The starting design is an antibody Fv modelled against a BolA-like protein from Pseudomonadota, where it lies mainly across the target's strands. Structures and outcomes alike come from prediction, not measurement, and may not reflect real binding.

Target: MTPTPEQIADMIRTHLPDADVEVRLYSGNDHFEMTVVSSAFIGKTRVAQHQMVYAALGEHMKQAIHALALKTAAPKE

Starting design: VH: QITLKESGPTLVKPTQTLTLTCTFSGFSLDHPFLKVSWIRQPPGKALEWLASIDDEDDKIYNPSLKSRLTVTKDTSKNQVVLTMTNMDPVDTATYYCARSYKSTFDYWGQGTLVTVSS VL: DIQMTQSPSSLSTSVGDRVTITCRASQDISTKLAWYQQKPGKAPKLLIYDASNLRSGVASRFSGSGSGTDFTFTISSLQPEDVATYFCQQTLQPQDTFGQGTKLEIK

Predicted complex (target, then binder):
């Protein structure tokens, strides 16, 4: 069962509690555009940041989410 | 204070290409939640979103108009440029540039009326 | 694409009256909806985001509610300066879509 944008944001905040998240749908219920801002990303490469988001989504990345356009960033001062 | 201002021709002939420039100040496109967008409004009609561009130069276009639209930016000048090809009298509208934060348009330019007429 | 339908298309009422405008989405958009005010000859002004959150600096007589497909915008006590057209916008899909607007006038 494909998670809703709100469920996806909650999964991310469970693993990244300070995260500010925007999730949008751009094709069906399984193609997502997502932006995640978290202090946990400070000092990390873009690949590492994305891997942290993928880990927060767990099995949904393999089963229910068919496409993800992902942006990650550390908070701005 | 955040401002945006549209500039460009106010009269265009059918088949010509329209180029509009949005010059903004008081913010930079340097945050992943920020975008600059073009929205138009034909006289007495609803708003119609045209295109958006973000800090990483990712662009999104209205699918019904995608073949006619190009949006670019010049970060050093705080400008976003819209190009729309093959203008027709039905494209007569007020054209706005606006800033969005998390998909809502929190600051708008005053708009510029573009008339397409022979 | 998500279609947004507003009702009524126009409304004429008295200063002090409660005003209610509705917006319906063609599919479930959760709370991803914004409301704008547009005065004649002016650009739209954002009033409410995420269905119910009042933008800073916006008068407290404005409010929004709803989720899913049905949304309501309310002015608790109409003021003369509230004469305008009001639009909703869905913010779920990147292809932003707007309602046709509701023109509000004072009798």
């Amino acid at each position: 069962m494909t998670p809703t944008p709100e469920q996806i944001a909650d999964m991310i905040r469970t693993h990244l509690p300070d995260a500010d998240v925007e999730v949008r749908l751009y094709s069906g219920n399984d193609h997502f555009e997502m932006t995640v801002v978290s202090s946990a990303f400070i000092g990390k490469t873009r690949v590492a940041q994305h891997q942290m988001v993928y880990a927060a989504l767990g099995e949904h990345m393999k089963q229910a989410i068919h496409a993800l356009a992902l942006k990650t960033a550390a908070p701005k001062e | 204070q955040i401002t945006l201002k549209e500039s460009g021709p106010t009269l265009v002939k059918p088949t010509q290409t329209l180029t509009l420039t949005c010059t903004f100040s008081g913010f930079s496109l340097d945050h992943p939640f920020l975008k600059v967008s073009w929205i138009r409004q034909p006289p007495g009609k609803a708003l119609e979103w045209l295109a958006s561009i973000d800090d990483e130069d990712d662009k999104i276009y209205n699918p019904s108009l995608k073949s006619r639209l190009t949006v670019t930016k010049d970060t050093s000048k705080n400008q976003v440029v819209l190009t729309m090809t093959n203008m027709d009298p039905v494209d007569t509208a007020t054209y706005y540039c606006a800033r969005s934060y998390k998909s809502t348009f929190d600051y708008w330019g005053q708009g510029t009326l573009v008339t397409v007429s022979s | 694409d998500i279609q947004m339908t507003q009702s009524p298309s126009s409304l004429s009422t008295s200063v002090g009256d409660r005003v209610t405008i509705t917006c319906r989405a063609s599919q479930d958009i959760s709370t991803k909806l914004a409301w704008y005010q547009q005065k004649p000859g002016k650009a739209p002004k954002l009033l409410i985001y995420d269905a119910s959150n009042l933008r800073s600096g916006v008068a407290s007589r404005f409010s929004g509610s709803g989720s899913g497909t049905d949304f309501t915008f309310t002015i608790s006590s109409l003021q003369p300066e509230d004469v305008a057209t009001y639009f909703c916008q869905q913010t779920l899909q990147p292809q932003d879509t707007f309602g046709q607007g509701t023109k509000l006038e004072i009798k």

Numbering is sequential along each chain. Heavy P32 and F33 rest on the target surface around T35, and heavy D54, E56 and D58 surround target K71. Heavy K35 and K102 pair with target E33 and D20, respectively. Light CDR3 follows target R24 to Y26, with a backbone hydrogen bond from light L92 to L25 and a salt bridge from light D96 to R24. This design is the first lead, and each mutant is built on the current lead.

## Mutant 1

Predicted affinity after heavy D58Y/light L92H stands below that of the current lead. The edits remove an acid paired with target K71 and a leucine lying against target L25. The mutant cannot be placed reliably on the target, so its contacts are unknown.

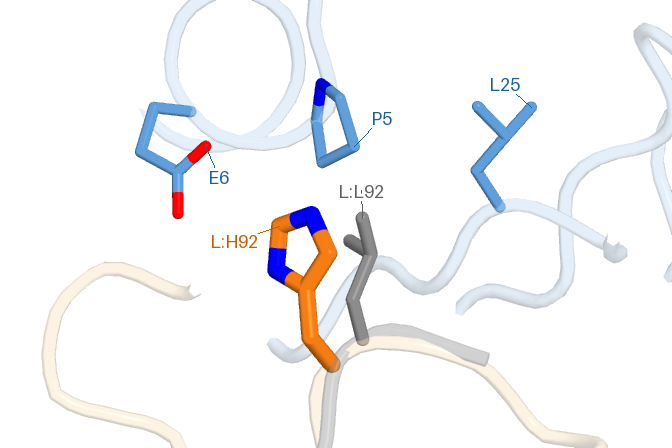
Light L92H beside target P5, E6 and L25, with the old side chain gray, the new one orange and target residues blue. Here and below, any dashes link polar atoms that lie close in one sampled model; the text goes by what most predictions agree on, which may be fewer bonds.

## Mutant 2

Computed against the current lead, heavy P32V/heavy E56D/light Q95E is positive for binding and is carried forward. Heavy V32 still covers target T35 and A73, and the shorter heavy D56 still reaches K71. Light E95 only grazes target Y26 and S27, while heavy K35 loses its salt bridge. The contacts do not explain the gain.

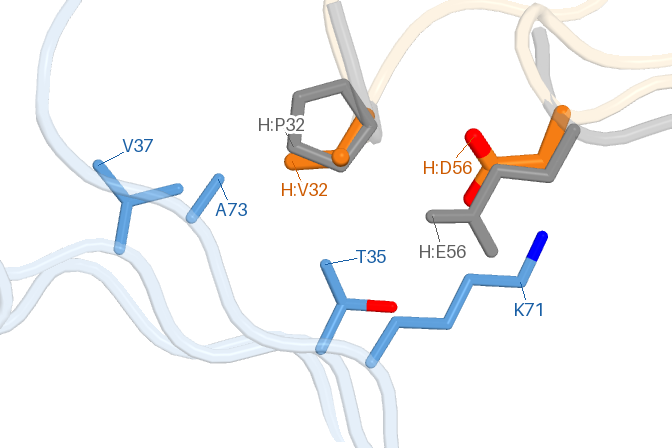
Heavy P32V/E56D with target T35, V37, K71 and A73.

## Mutant 3

With heavy S28A/light P94L in place, the binder is predicted to bind more tightly and becomes the current lead. Heavy position 28 has no stable contact before or after. Light L94 keeps proline's contacts with target R24 and Y26, reaches E33 and forms a backbone hydrogen bond with L25. Heavy K35 also regains target E33. Leucine supplies the backbone NH that proline lacks, a plausible benefit, although neither edit is tested alone.

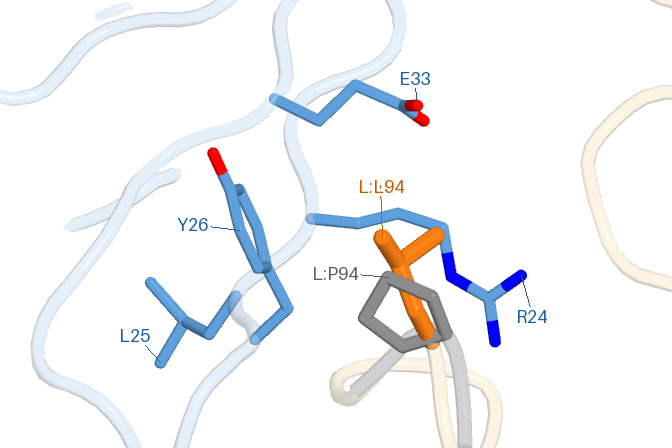
Light P94L with target R24, L25, Y26 and E33.

## Mutant 4

Heavy L34M, modelled against the target, shows essentially no change from the current lead and is not kept. Neither side chain engages the target steadily, which probably explains the tolerance.

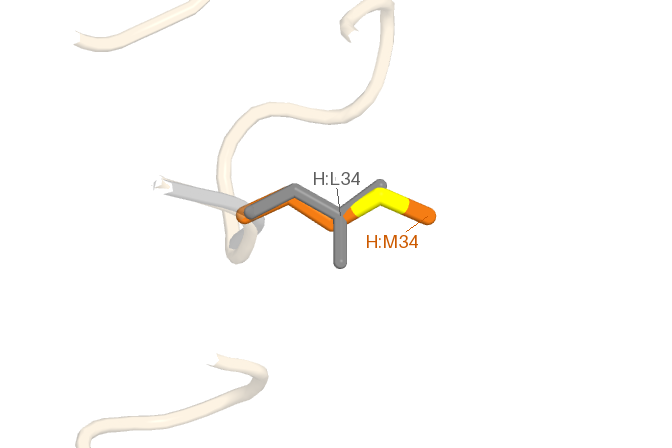
Heavy L34M, with no target residue near enough to draw.

## Mutant 5

Heavy K102G/light T91I is expected to give a far poorer binder than the current lead. Glycine gives up the salt bridge to target D20 and only brushes A69. Light I91 loses the backbone hydrogen bond to target R24, and heavy S103 loses its bond to the same arginine. Disruption of this polar network probably contributes, though the edits cannot be separated.

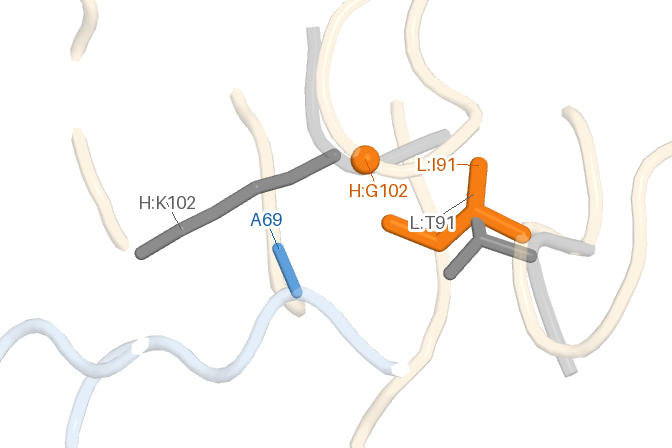
Heavy K102G/light T91I with target A69, the old binder overlaid on the new pose.

## Mutant 6

Binding is evaluated for heavy D30Y/heavy H31Q/light E95W, which hurts predicted affinity. Heavy Y30 lies against target K76 and E77 but forfeits the salt bridge to K76, and heavy Q31 lets go of that lysine. Light W95 still meets target Y26 but lacks the hydrogen bond that glutamate makes to the S27 backbone in the lead. Aromatic bulk seems a poor exchange for these polar contacts.

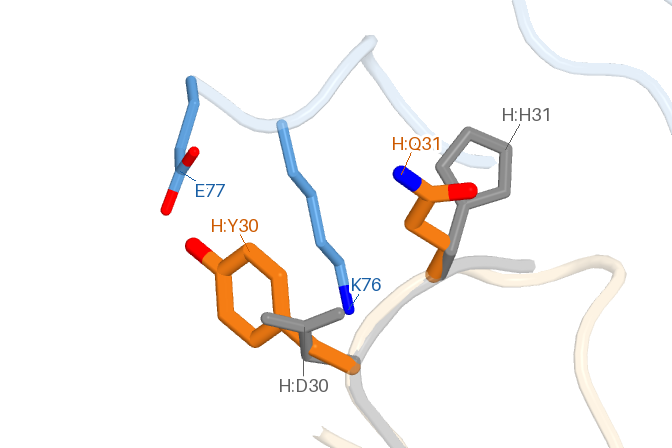
Heavy D30Y/H31Q with target K76 and E77, the old binder overlaid on the new pose.

## Mutant 7

Modelled affinity after heavy V32E/heavy K35N/light Q93Y stands below that of the current lead. Heavy E32 gains a salt bridge to target K76, and light Y93 gains contact with L25. However, heavy N35 no longer pairs with target E33, and heavy D30 and H31 lose contacts with K76. The losses may outweigh the gains.

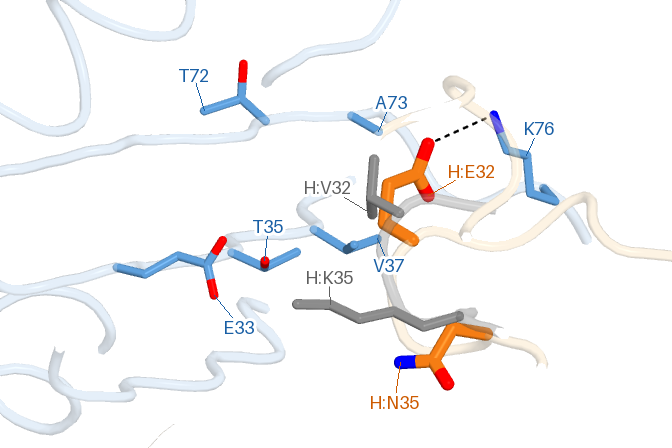
Heavy V32E/K35N with target E33, T35, V37, A73 and K76.

## Mutant 8

Computed against the current lead, light K32Y is flat for binding and is not kept. The lysine has no stable contact here, whereas tyrosine leans on target P5. That addition alone appears to be worth little.

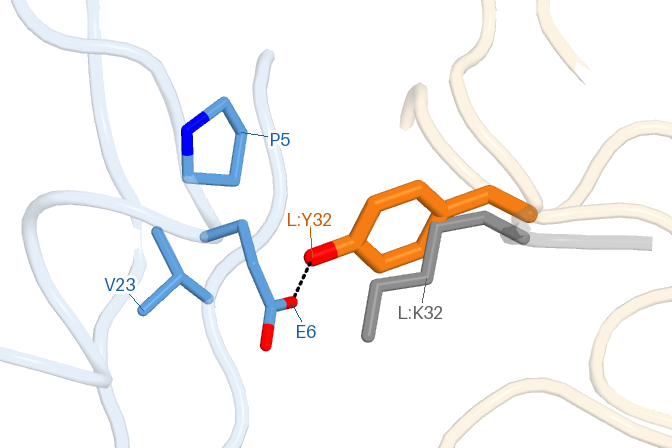
Light K32Y with target P5, E6 and V23.

## Mutant 9

With heavy F33N/light E95L in place, the binder is predicted to bind more loosely than the current lead. Heavy F33 spans target D20, E22, T35 and V37, while the smaller, polar asparagine only skims the last two. Light L95 loses both target Y26 and the S27 backbone. Either loss could account for the decline.

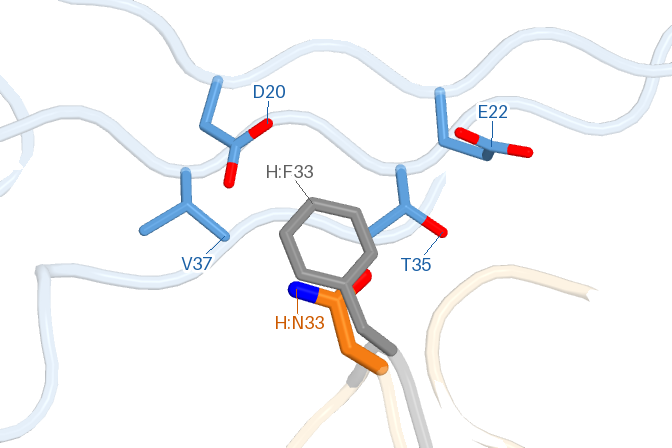
Heavy F33N with target D20, E22, T35 and V37.

## Mutant 10

Binding is computed for heavy H31N, which neither helps nor hurts, so the current lead stays. Histidine rests against target K76 and asparagine hardly reaches it, suggesting that this contact is dispensable.

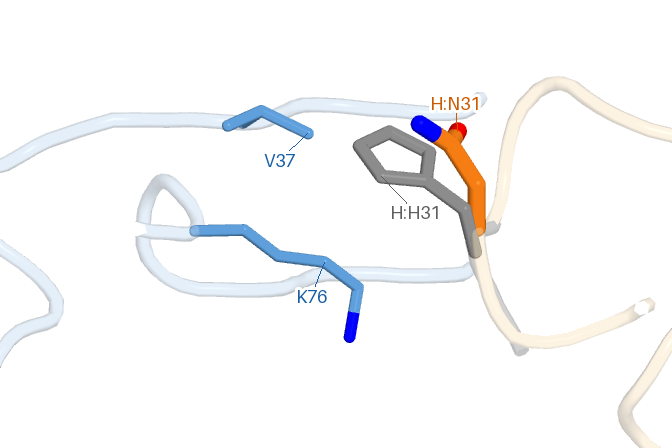
Heavy H31N with target V37 and K76.

## Mutant 11

Predicted affinity after heavy K35N/light L94S/light D96Y falls below that of the current lead. The salt bridges from heavy K35 to target E33 and from light D96 to R24 disappear. Light S94 hydrogen-bonds to both target residues but gives up leucine's packing and its backbone bond with L25. The new bonds apparently do not compensate.

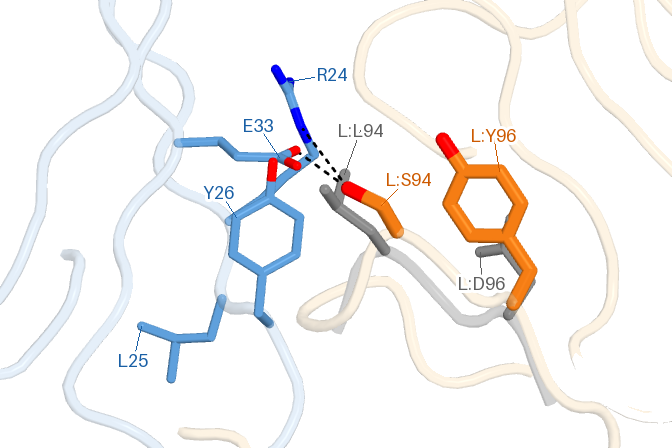
Light L94S/D96Y with target R24, L25, Y26 and E33.

## Mutant 12

Binding is evaluated for light D96Y alone, which helps predicted affinity and is carried forward. Tyrosine makes no stable target contact, and the salt bridge to R24 is lost along with nearby hydrogen bonds. Heavy V32 gains target K71 and heavy I60 gains Y26, but the contacts do not clearly explain the improvement. The decline in mutant 11 therefore probably involves heavy K35N, light L94S or both.

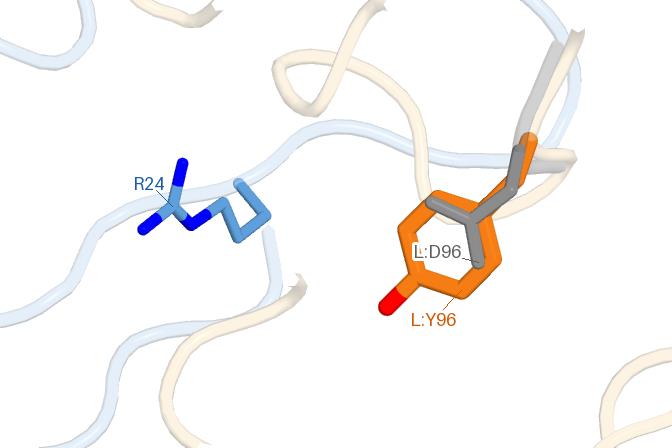
Light D96Y with target R24.

## Mutant 13

Expected affinity after heavy H31N/heavy I60V/light R55Y is level with that of the current lead, which stays. Heavy N31 again draws back from target K76, the shorter heavy V60 loses Y26, and light position 55 remains without a stable contact. These positions appear peripheral.

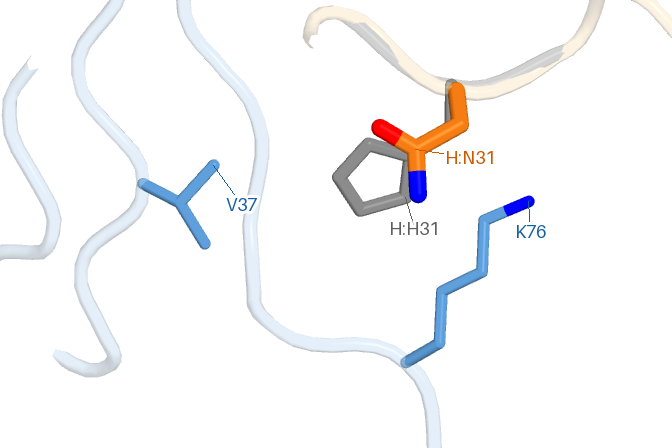
Heavy H31N beside target V37 and K76.

## Mutant 14

Computed against the current lead, heavy V32P/light E95Q is strongly negative for binding. Both edits restore starting residues. Heavy P32 keeps target T35 and A73 but loses K71. Light Q95 bonds to the target Y26 backbone, replacing glutamate's packing on Y26 and its bond to S27. At least one of these positions seems important, though their shares are unresolved.

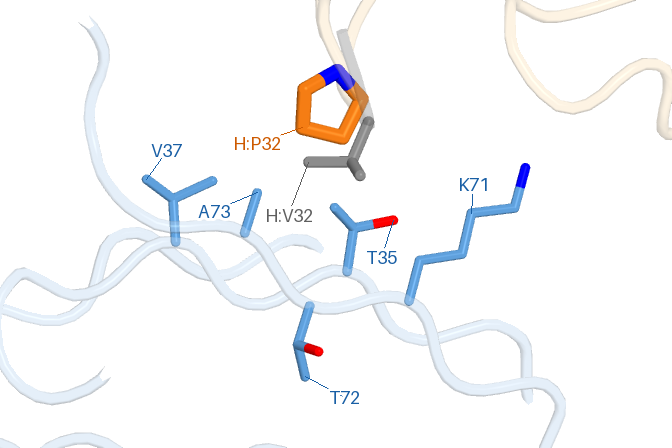
Heavy V32P with target T35, V37, K71, T72 and A73.

## Mutant 15

With heavy H31D/light K32Y in place, the binder is predicted to bind more tightly and becomes the current lead. Heavy D31 scarcely reaches target K76. In the preceding lead, light K32 pairs with target E6 but sits near the like-charged R24. Tyrosine removes that repulsion and lies against P5, E6 and R24. Because light K32Y is neutral in mutant 8, its value may depend on light Y96, acquired since, although heavy H31D could also contribute.

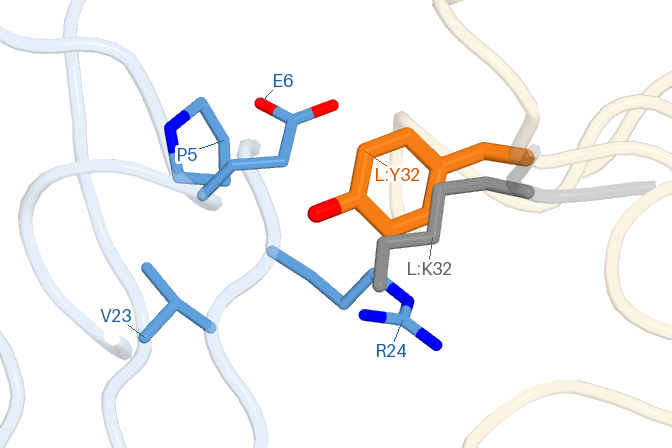
Light K32Y with target P5, E6, V23 and R24.

## Mutant 16

Light Q93L/L94Y, modelled against the target, is a large regression from the current lead. Light L93 trades hydrogen bonds to target G28 and N29 for packing against L25 and Y26. Light Y94 keeps the backbone bond but loses target R24 and E33, and neighbouring light E95 loses Y26 and S27. The pair seems to unsettle the fit of this loop.

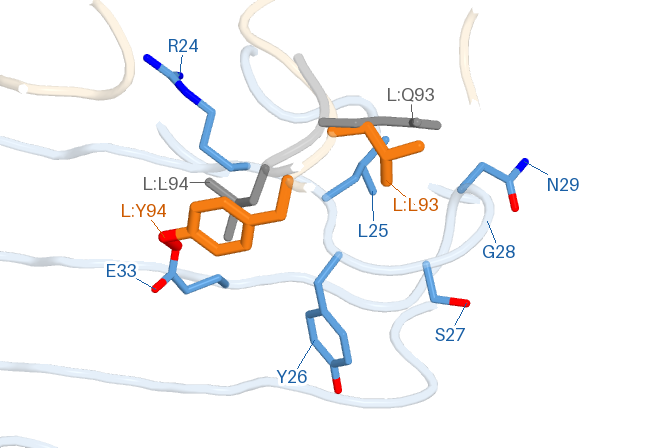
Light Q93L/L94Y with target R24 to N29 and E33.

## Final design

The best design overall is mutant 15, predicted to bind far better than the start. It carries heavy S28A/H31D/P32V/E56D and light K32Y/P94L/Q95E/D96Y.

Final sequence: VH: QITLKESGPTLVKPTQTLTLTCTFSGFALDDVFLKVSWIRQPPGKALEWLASIDDDDDKIYNPSLKSRLTVTKDTSKNQVVLTMTNMDPVDTATYYCARSYKSTFDYWGQGTLVTVSS VL: DIQMTQSPSSLSTSVGDRVTITCRASQDISTYLAWYQQKPGKAPKLLIYDASNLRSGVASRFSGSGSGTDFTFTISSLQPEDVATYFCQQTLQLEYTFGQGTKLEIK

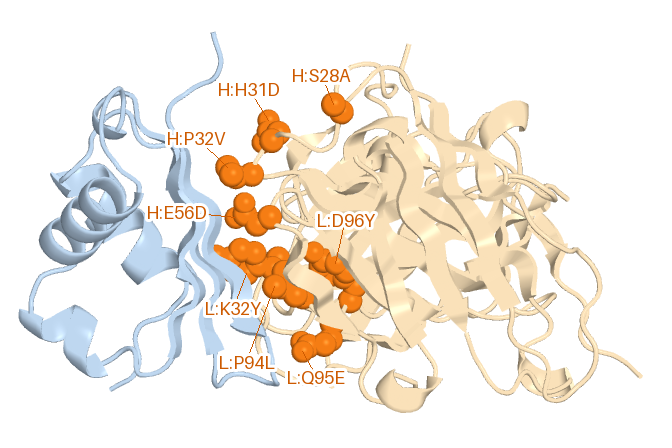
The whole final complex, with the target pale blue, the binder pale orange and side chains that differ from the start as orange spheres.

The predictions favor a light CDR3 fitted closely to target R24 to N29. Light L92 and L94 supply aliphatic packing and backbone bonds to L25, while light Q93 and E95 hydrogen-bond to the target loop. Tyrosine is preferred to aspartate at light 96, and in that setting light 32 accommodates an aromatic ring against target P5, E6 and R24.

On the heavy chain, they favor hydrophobic V32 and F33 over the target surface around T35, bordered by complementary charges: acids at 54, 56 and 58 for target K71, D30 for K76, K35 for E33 and K102 for D20. Heavy 31, 34 and 60 tolerate modest changes.

The edits to avoid, judged mostly from combined mutants, are those that remove these heavy-chain charges, shrink heavy F33, return proline to heavy 32, replace light L94, or make light 93 or 95 hydrophobic.